Target, the ribosomal silencing factor RsfS from Alphaproteobacteria: MPERTLELILAVLDEDKAEDTITIDLRGKTSMADYLVVTTGRSARQVGAMSDHVARRLRDLGIHVGNPEGYPQCDWVLVDSGDVIVHLFRPEVRAFYCIEKMWGVEPPASLKTLTDGFDGGPAQ

Starting design, an 89-residue minibinder: SEEELIELLFDLLENYKDLYKNGGFKSAKKVFKEFKLFAFLFKEQYGDIVSKEVFKEFVEEMIEFLKEKDPEFSKQLEELKKWVEELLN

Predicted complex (target, then binder):
Amino acid sequence: MPERTLELILAVLDEDKAEDTITIDLRGKTSMADYLVVTTGRSARQVGAMSDHVARRLRDLGIHVGNPEGYPQCDWVLVDSGDVIVHLFRPEVRAFYCIEKMWGVEPPASLKTLTDGFDGGPAQ
Amino acid sequence: SEEELIELLFDLLENYKDLYKNGGFKSAKKVFKEFKLFAFLFKEQYGDIVSKEVFKEFVEEMIEFLKEKDPEFSKQLEELKKWVEELLN
Repeated sequence: MPERTLELILAVLDEDKAEDTITIDLRGKTSMADYLVVTTGRSARQVGAMSDHVARRLRDLGIHVGNPEGYPQCDWVLVDSGDVIVHLFRPEVRAFYCIEKMWGVEPPASLKTLTDGFDGGPAQ
Repeated sequence: SEEELIELLFDLLENYKDLYKNGGFKSAKKVFKEFKLFAFLFKEQYGDIVSKEVFKEFVEEMIEFLKEKDPEFSKQLEELKKWVEELLN
């Protein structure tokens, strides 16, 4: 039930005040996963807390979730539930890697501002 | 442009390697699963722009990196060869 897994993940991220969450639908394109979720926590601590919360809620429903990748740094955390893969970033890390662009997805407006500043545009 | 995409592609490869070294990523299997997904989506989006040879080099470099860092990763070698062939067609 990948849709139920996705709905739970999005609800947890919303409860934890995750920012700039996007979902990429992979169904019909590849069998490696059904959905890819990309989201932002304001700090490494929030990223870690959100990833722990997501993993715990999924396991409580009997959904297999391996150990997340990216600890203890929590600059970029990967939570893989099989059908849905979640990427959690700190804002400056997400802007730096610009992975939505690499997937052909437009980044959220708040990240566009950080990305422009990171791009090193002229001060004047 | 193709040159900008190639640069981004190899920058991302280096970022994945850095995550394994310094970013708390320890499982080659999980990192490679995410890498495969990225490679598939990138090919779907930009496969007509970036040559197959460049894309193959990108994928093979990541595979060799992970084989070096995790001996258990080599157990997937036949699956990896099949996946690379299907990806490149």

The site on RsfS spans a helical patch (Y97, M102, W103), a strand surface (L36, W76, L78, D80, H87), and loops around M32 and E69. The binder meets it with helices 1 and 2 and the loop between them. Every structure and outcome here is computed, and none is measured. Each candidate is made from, and compared with, the current lead, initially the starting design. Mutations are always in the binder.

What does G24N do in the binder's loop?

Result: It ranks far lower and is dropped. G24 hydrogen-bonds through its backbone to target G70 and Q73, whereas the candidate cannot be placed reliably. This close approach probably needs glycine's small size or backbone flexibility.

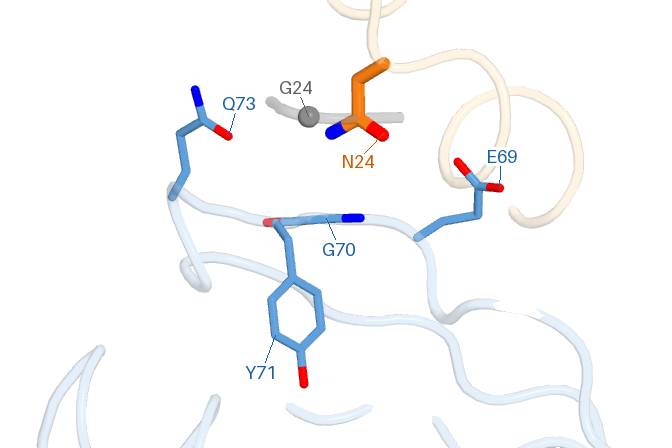
G24N laid onto the earlier pose, with the old residue gray, the new one orange, and target E69, G70, Y71 and Q73 blue. Throughout, dashed lines are the polar contacts of just the one model drawn; only those that persist from model to model count as bonds in the text.

How does F38S, in helix 2, compare?

Result: It ranks higher and becomes the current lead. F38 rested against target M102 and W103. Serine instead hydrogen-bonds to W103, and binder L12 gains contact with target I99. The smaller side chain may let the helices settle closer.

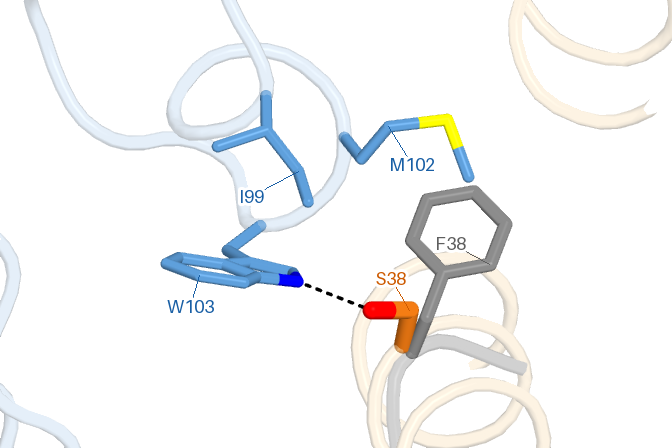
F38S beside target I99, M102 and W103.

What follows from L37Y, one position earlier?

Result: The mutation is predicted to be strongly deleterious, so the lead stands. L37 nestles among target L26, M32 and L36, and tyrosine leaves no dependable binding arrangement. This hydrophobic recess likely lacks room for a ring and its hydroxyl.

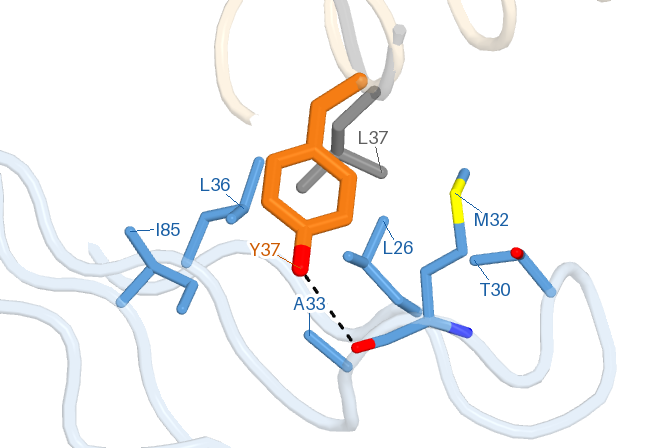
L37Y among target L26, M32, L36 and I85.

How does loop mutation G24V fare with F40E, L41W and Q45T in helix 2?

Result: The candidate is far inferior by the score and is discarded. In the lead, G24 bonds to the target's G70 loop, F40 contacts target K29, T30 and M32, L41 meets L26 and W103, and Q45 touches G104. The new complex is too uncertain to interpret. Losing glycine could suffice, given G24N, but no mutation is isolated.

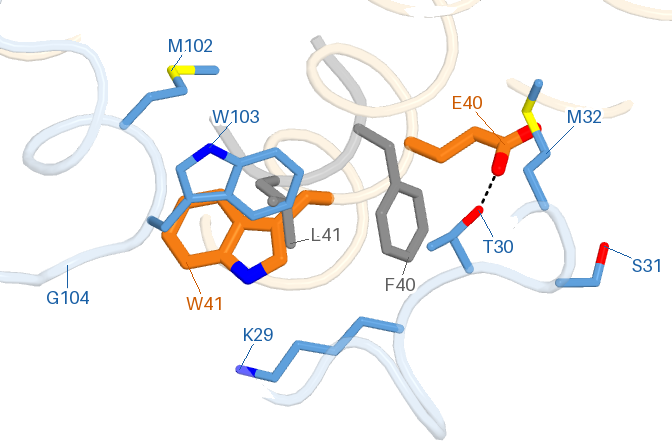
L41W and F40E near target K29, T30, M32 and W103.

What about L41A alone?

Result: It ranks lower, and leucine stays. Alanine keeps contact with target W103 and meets M102, but no longer reaches L26. Binder L8, L12 and L37 also lose contacts with target K101, I99 and L26, respectively. A methyl group seems too small to fill this hydrophobic space.

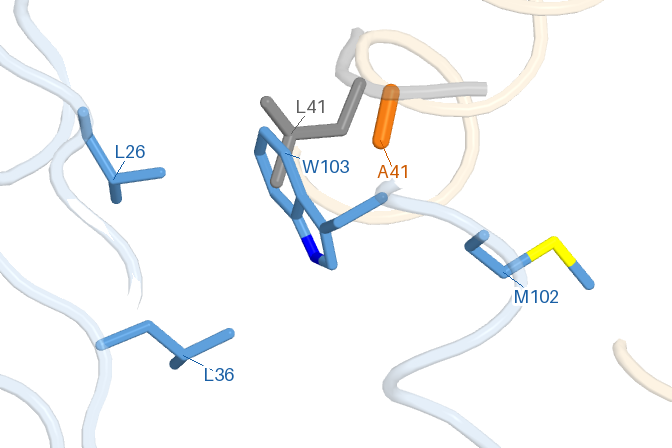
L41A with target L26, L36, M102 and W103.

Where does G24L combined with Q45W rank?

Result: Far lower, so neither is kept. The modelled complex becomes unreliable, leaving no assurance of G24's backbone bonds or Q45's contact with target G104. Tryptophan may contribute, but the outcome fits the earlier glycine replacements.

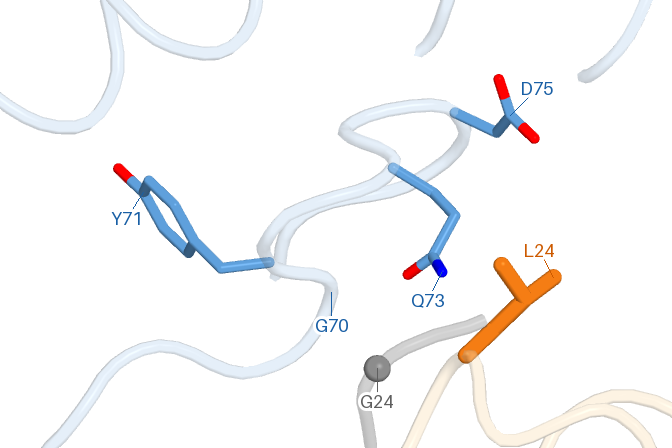
G24L near target G70, Y71, Q73 and D75.

What happens with K36L in helix 2 and F58V in helix 3?

Result: The pair is predicted to be beneficial and is carried forward. K36 only grazed target M32, while leucine packs against it, a sensible pairing of nonpolar side chains. Valine gives up F58's marginal contact with target M102. Binder S38 gains packing with target W103, although several contacts lapse and binder E34 now lies near target D80. Better M32 packing is a plausible cause, but the mutations' shares are unknown.

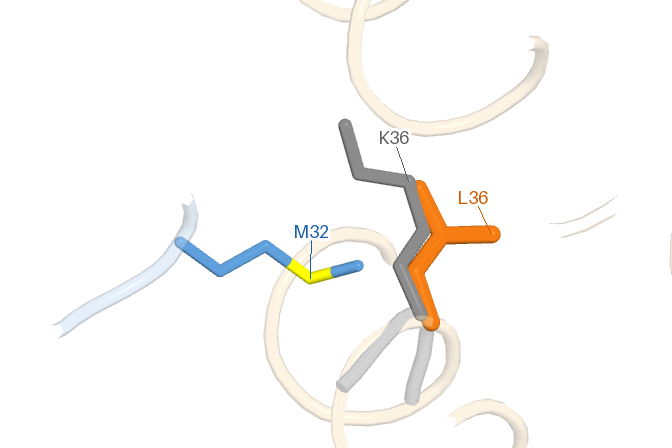
K36L beside target M32.

How does helix 1 respond to N15I?

Result: This is expected to hurt greatly and is rejected. N15 lies against target Y97, and with isoleucine no convincing pose emerges. The branched, nonpolar side chain may fit poorly, though that contact alone does not explain so large a fall.

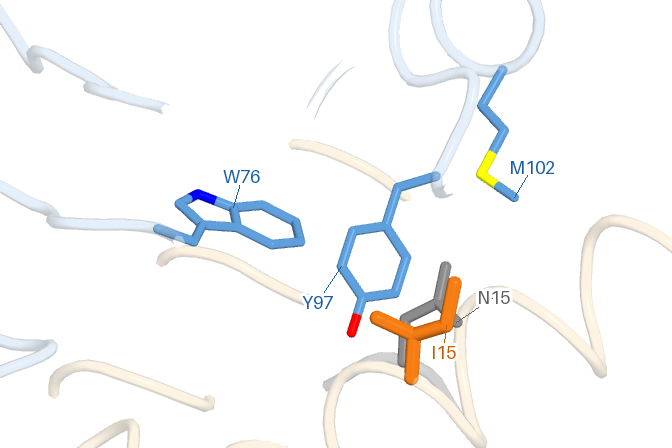
N15I overlaid on the earlier pose, with target W76, Y97 and M102.

What is the effect of K30T with F40L, both in helix 2?

Result: The pair is predicted to be neutral, leaving the lead unchanged. Threonine still touches target E69 but loses lysine's salt bridge to it and the hydrogen bond to target N67's backbone. Leucine keeps target T30 and loses K29. Binder S27 regains a backbone bond to E69, perhaps offsetting these losses.

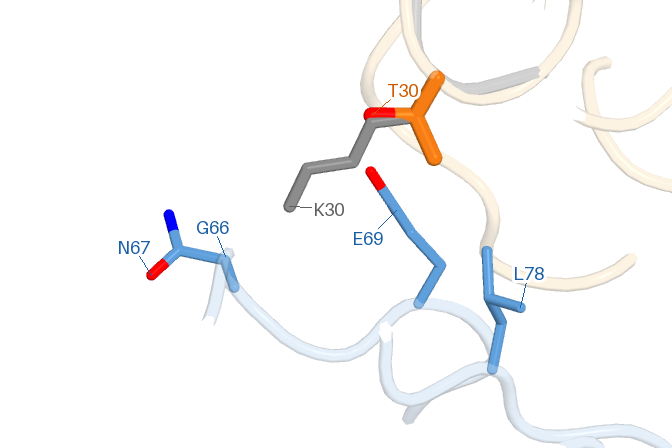
K30T with target G66, N67, E69 and L78.

And E34A, where helix 2 faces the target's strands?

Result: It is superior by the score and takes the lead. E34 contacted target L78 and I85 and hydrogen-bonded to H87, but held its negative charge near D80. Alanine merely brushes L78, so relief of repulsion plausibly outweighs the lost contacts. Elsewhere, binder L8, S27 and K33 gain interactions with target F118, E69 and M32, respectively, while S38 loses its hydrogen bond.

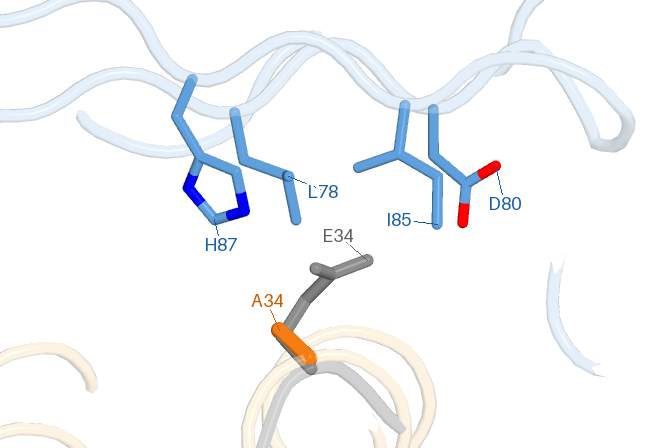
E34A facing target L78, D80, I85 and H87.

How do L5W in helix 1, G23N in the loop, and K30W and L37W in helix 2 perform together?

Result: They rank far lower and are set aside. L5 had no stable target contact and G23 only skimmed the surface, while K30 paired with target E69 and L37 lay against target L26 and M32. The candidate has no trustworthy placement. Crowding at position 37 would echo L37Y, though any of the four could contribute.

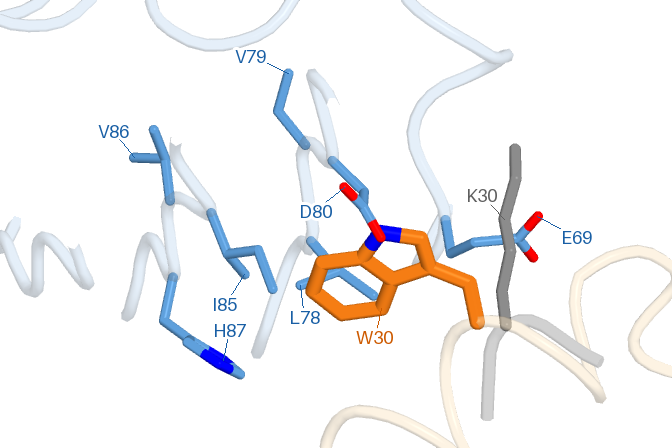
K30W superimposed on the earlier pose, near target E69, L78, D80 and H87.

What comes of L8E and Y16F in helix 1, Y46F in helix 2 and W83Y in helix 4?

Result: The set is expected to help, and all four enter the current lead. E8 retains target M102 but loses F118, and F16 keeps the packing on target W76. F46, lacking a hydroxyl, loses the bond to target K101's backbone. Y83 rests on target S31 and M32 without tryptophan's hydrogen bond. The gain may arise indirectly, since binder F25 recovers target W76, L37 recovers target L36, and S38 bonds to target W103 again. No single mutation can be credited.

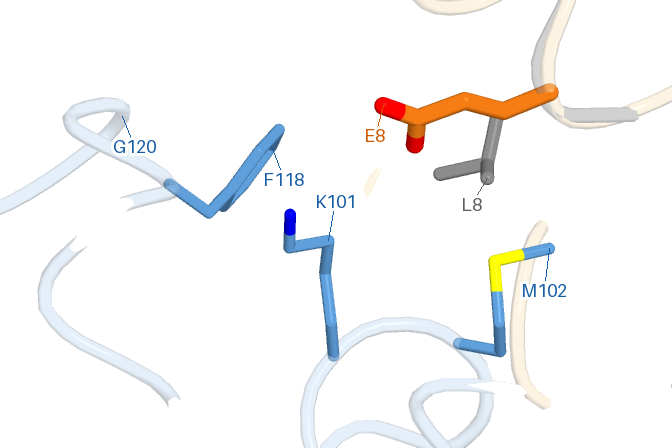
L8E with target K101, M102, F118 and G120.

How does F16T paired with L37W compare?

Result: It is predicted to be highly deleterious and is not adopted. F16 covered target W76, and L37 fitted among target L26, M32 and L36. The candidate's position is now unresolved. A large ring at 37 is again suspect, but removing the aromatic at 16 may also matter.

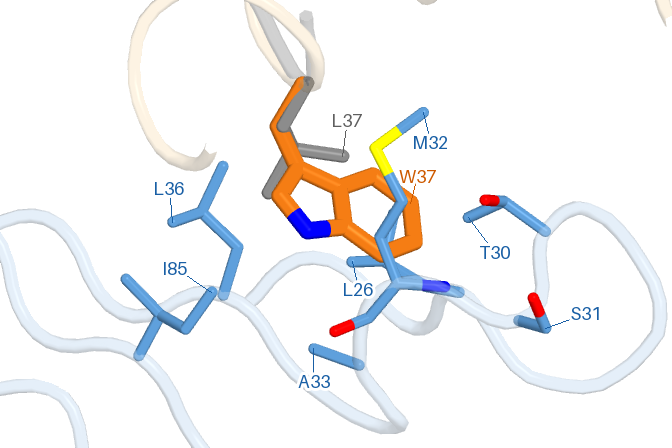
L37W laid onto the earlier pose, amid target L26, M32, L36 and I85.

What does F25K do in the loop?

Result: It ranks far lower, so phenylalanine remains. F25 packed against target E69, G70, W76 and L78, whereas lysine scarcely reaches G70 and Y71. The binder shifts, and G24 and K26 lose hydrogen bonds to that target loop. The ring apparently anchors the binder's loop on a hydrophobic surface that suits lysine poorly.

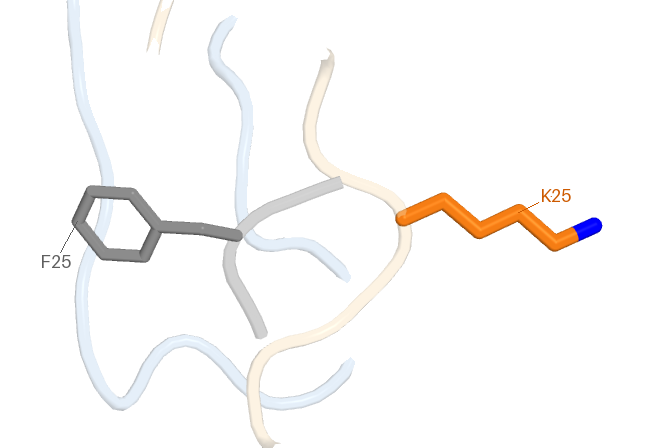
F25K, with the old binder laid onto the new pose and no target residues drawn.

What if E8L and N15I in helix 1 join F46Y in helix 2 and V84I in helix 4?

Result: The combination is much inferior by the score, and the lead holds. E8 and N15 contacted target M102 and Y97, F46 grazed K101, and V84 had no lasting partner. No credible complex is predicted for the candidate. Since L8 and Y46 were present in earlier leads, suspicion falls on N15I, which ranked far lower alone.

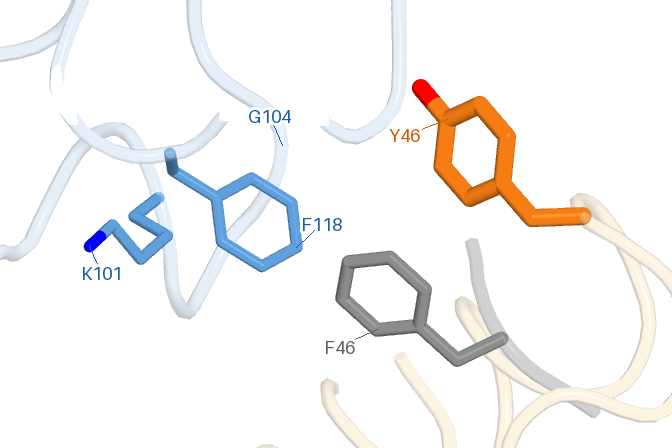
F46Y overlaid on the earlier pose, with target K101, G104 and F118.

How do K30T and F40L fare on the current lead?

Result: They again rank about the same and are not retained. Threonine touches target E69 without the salt bridge or the bond to N67, and leucine contacts target T30 without K29. This time no compensating contact appears, suggesting that the lost interactions contribute little.

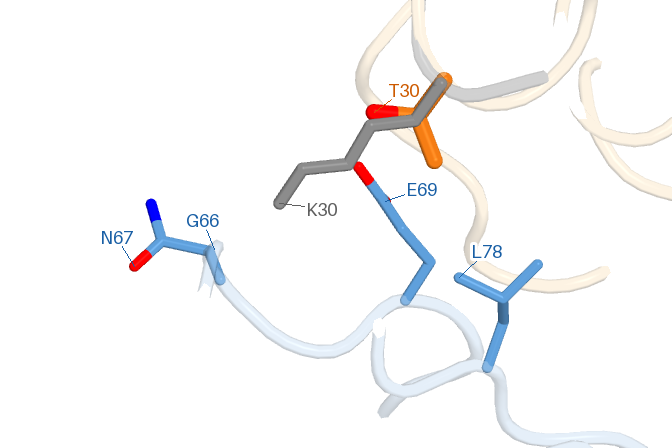
K30T beside target G66, N67, E69 and L78.

The best design overall carries L8E, Y16F, E34A, K36L, F38S, Y46F, F58V and W83Y. It ranks far higher than the start, and its interface is predicted with confidence.

Final sequence: SEEELIEELFDLLENFKDLYKNGGFKSAKKVFKAFLLSAFLFKEQFGDIVSKEVFKEVVEEMIEFLKEKDPEFSKQLEELKKYVEELLN

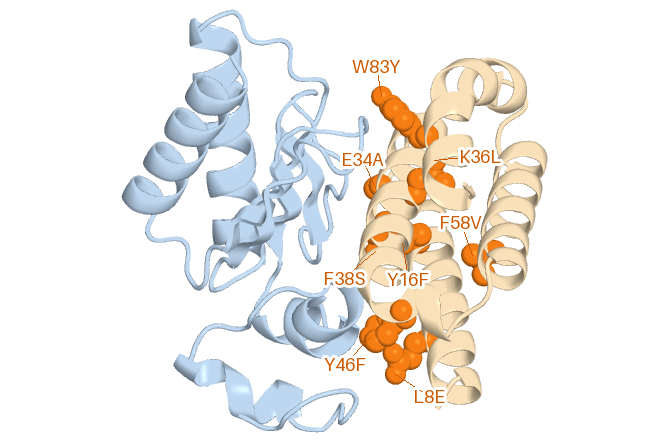
The whole final complex, with the target pale blue, the binder pale orange and side chains that differ from the start as orange spheres.

Against RsfS, the predictions favor a binder loop that lies backbone to backbone with the target's E69 to Y71 stretch, with glycine at 24 and phenylalanine at 25 reaching target W76 and L78. In helix 2 they favor leucine at 37, among target L26, M32 and L36, and at 41, against W103. Small residues suit two nearby positions: uncharged alanine at 34, near target D80, and serine at 38, beside W103. In helix 1, asparagine at 15 is preferred to isoleucine against target Y97.

Binder F16 on target W76, and binder L36 and Y83 on target M32, extend the packing, though their support comes only from combined mutations. Binder positions 30 and 40 are more forgiving, accepting threonine and leucine together. The predictions argue against replacing G24, putting lysine at 25 or an acid at 34, placing a large aromatic at 37, and trimming L41 to alanine.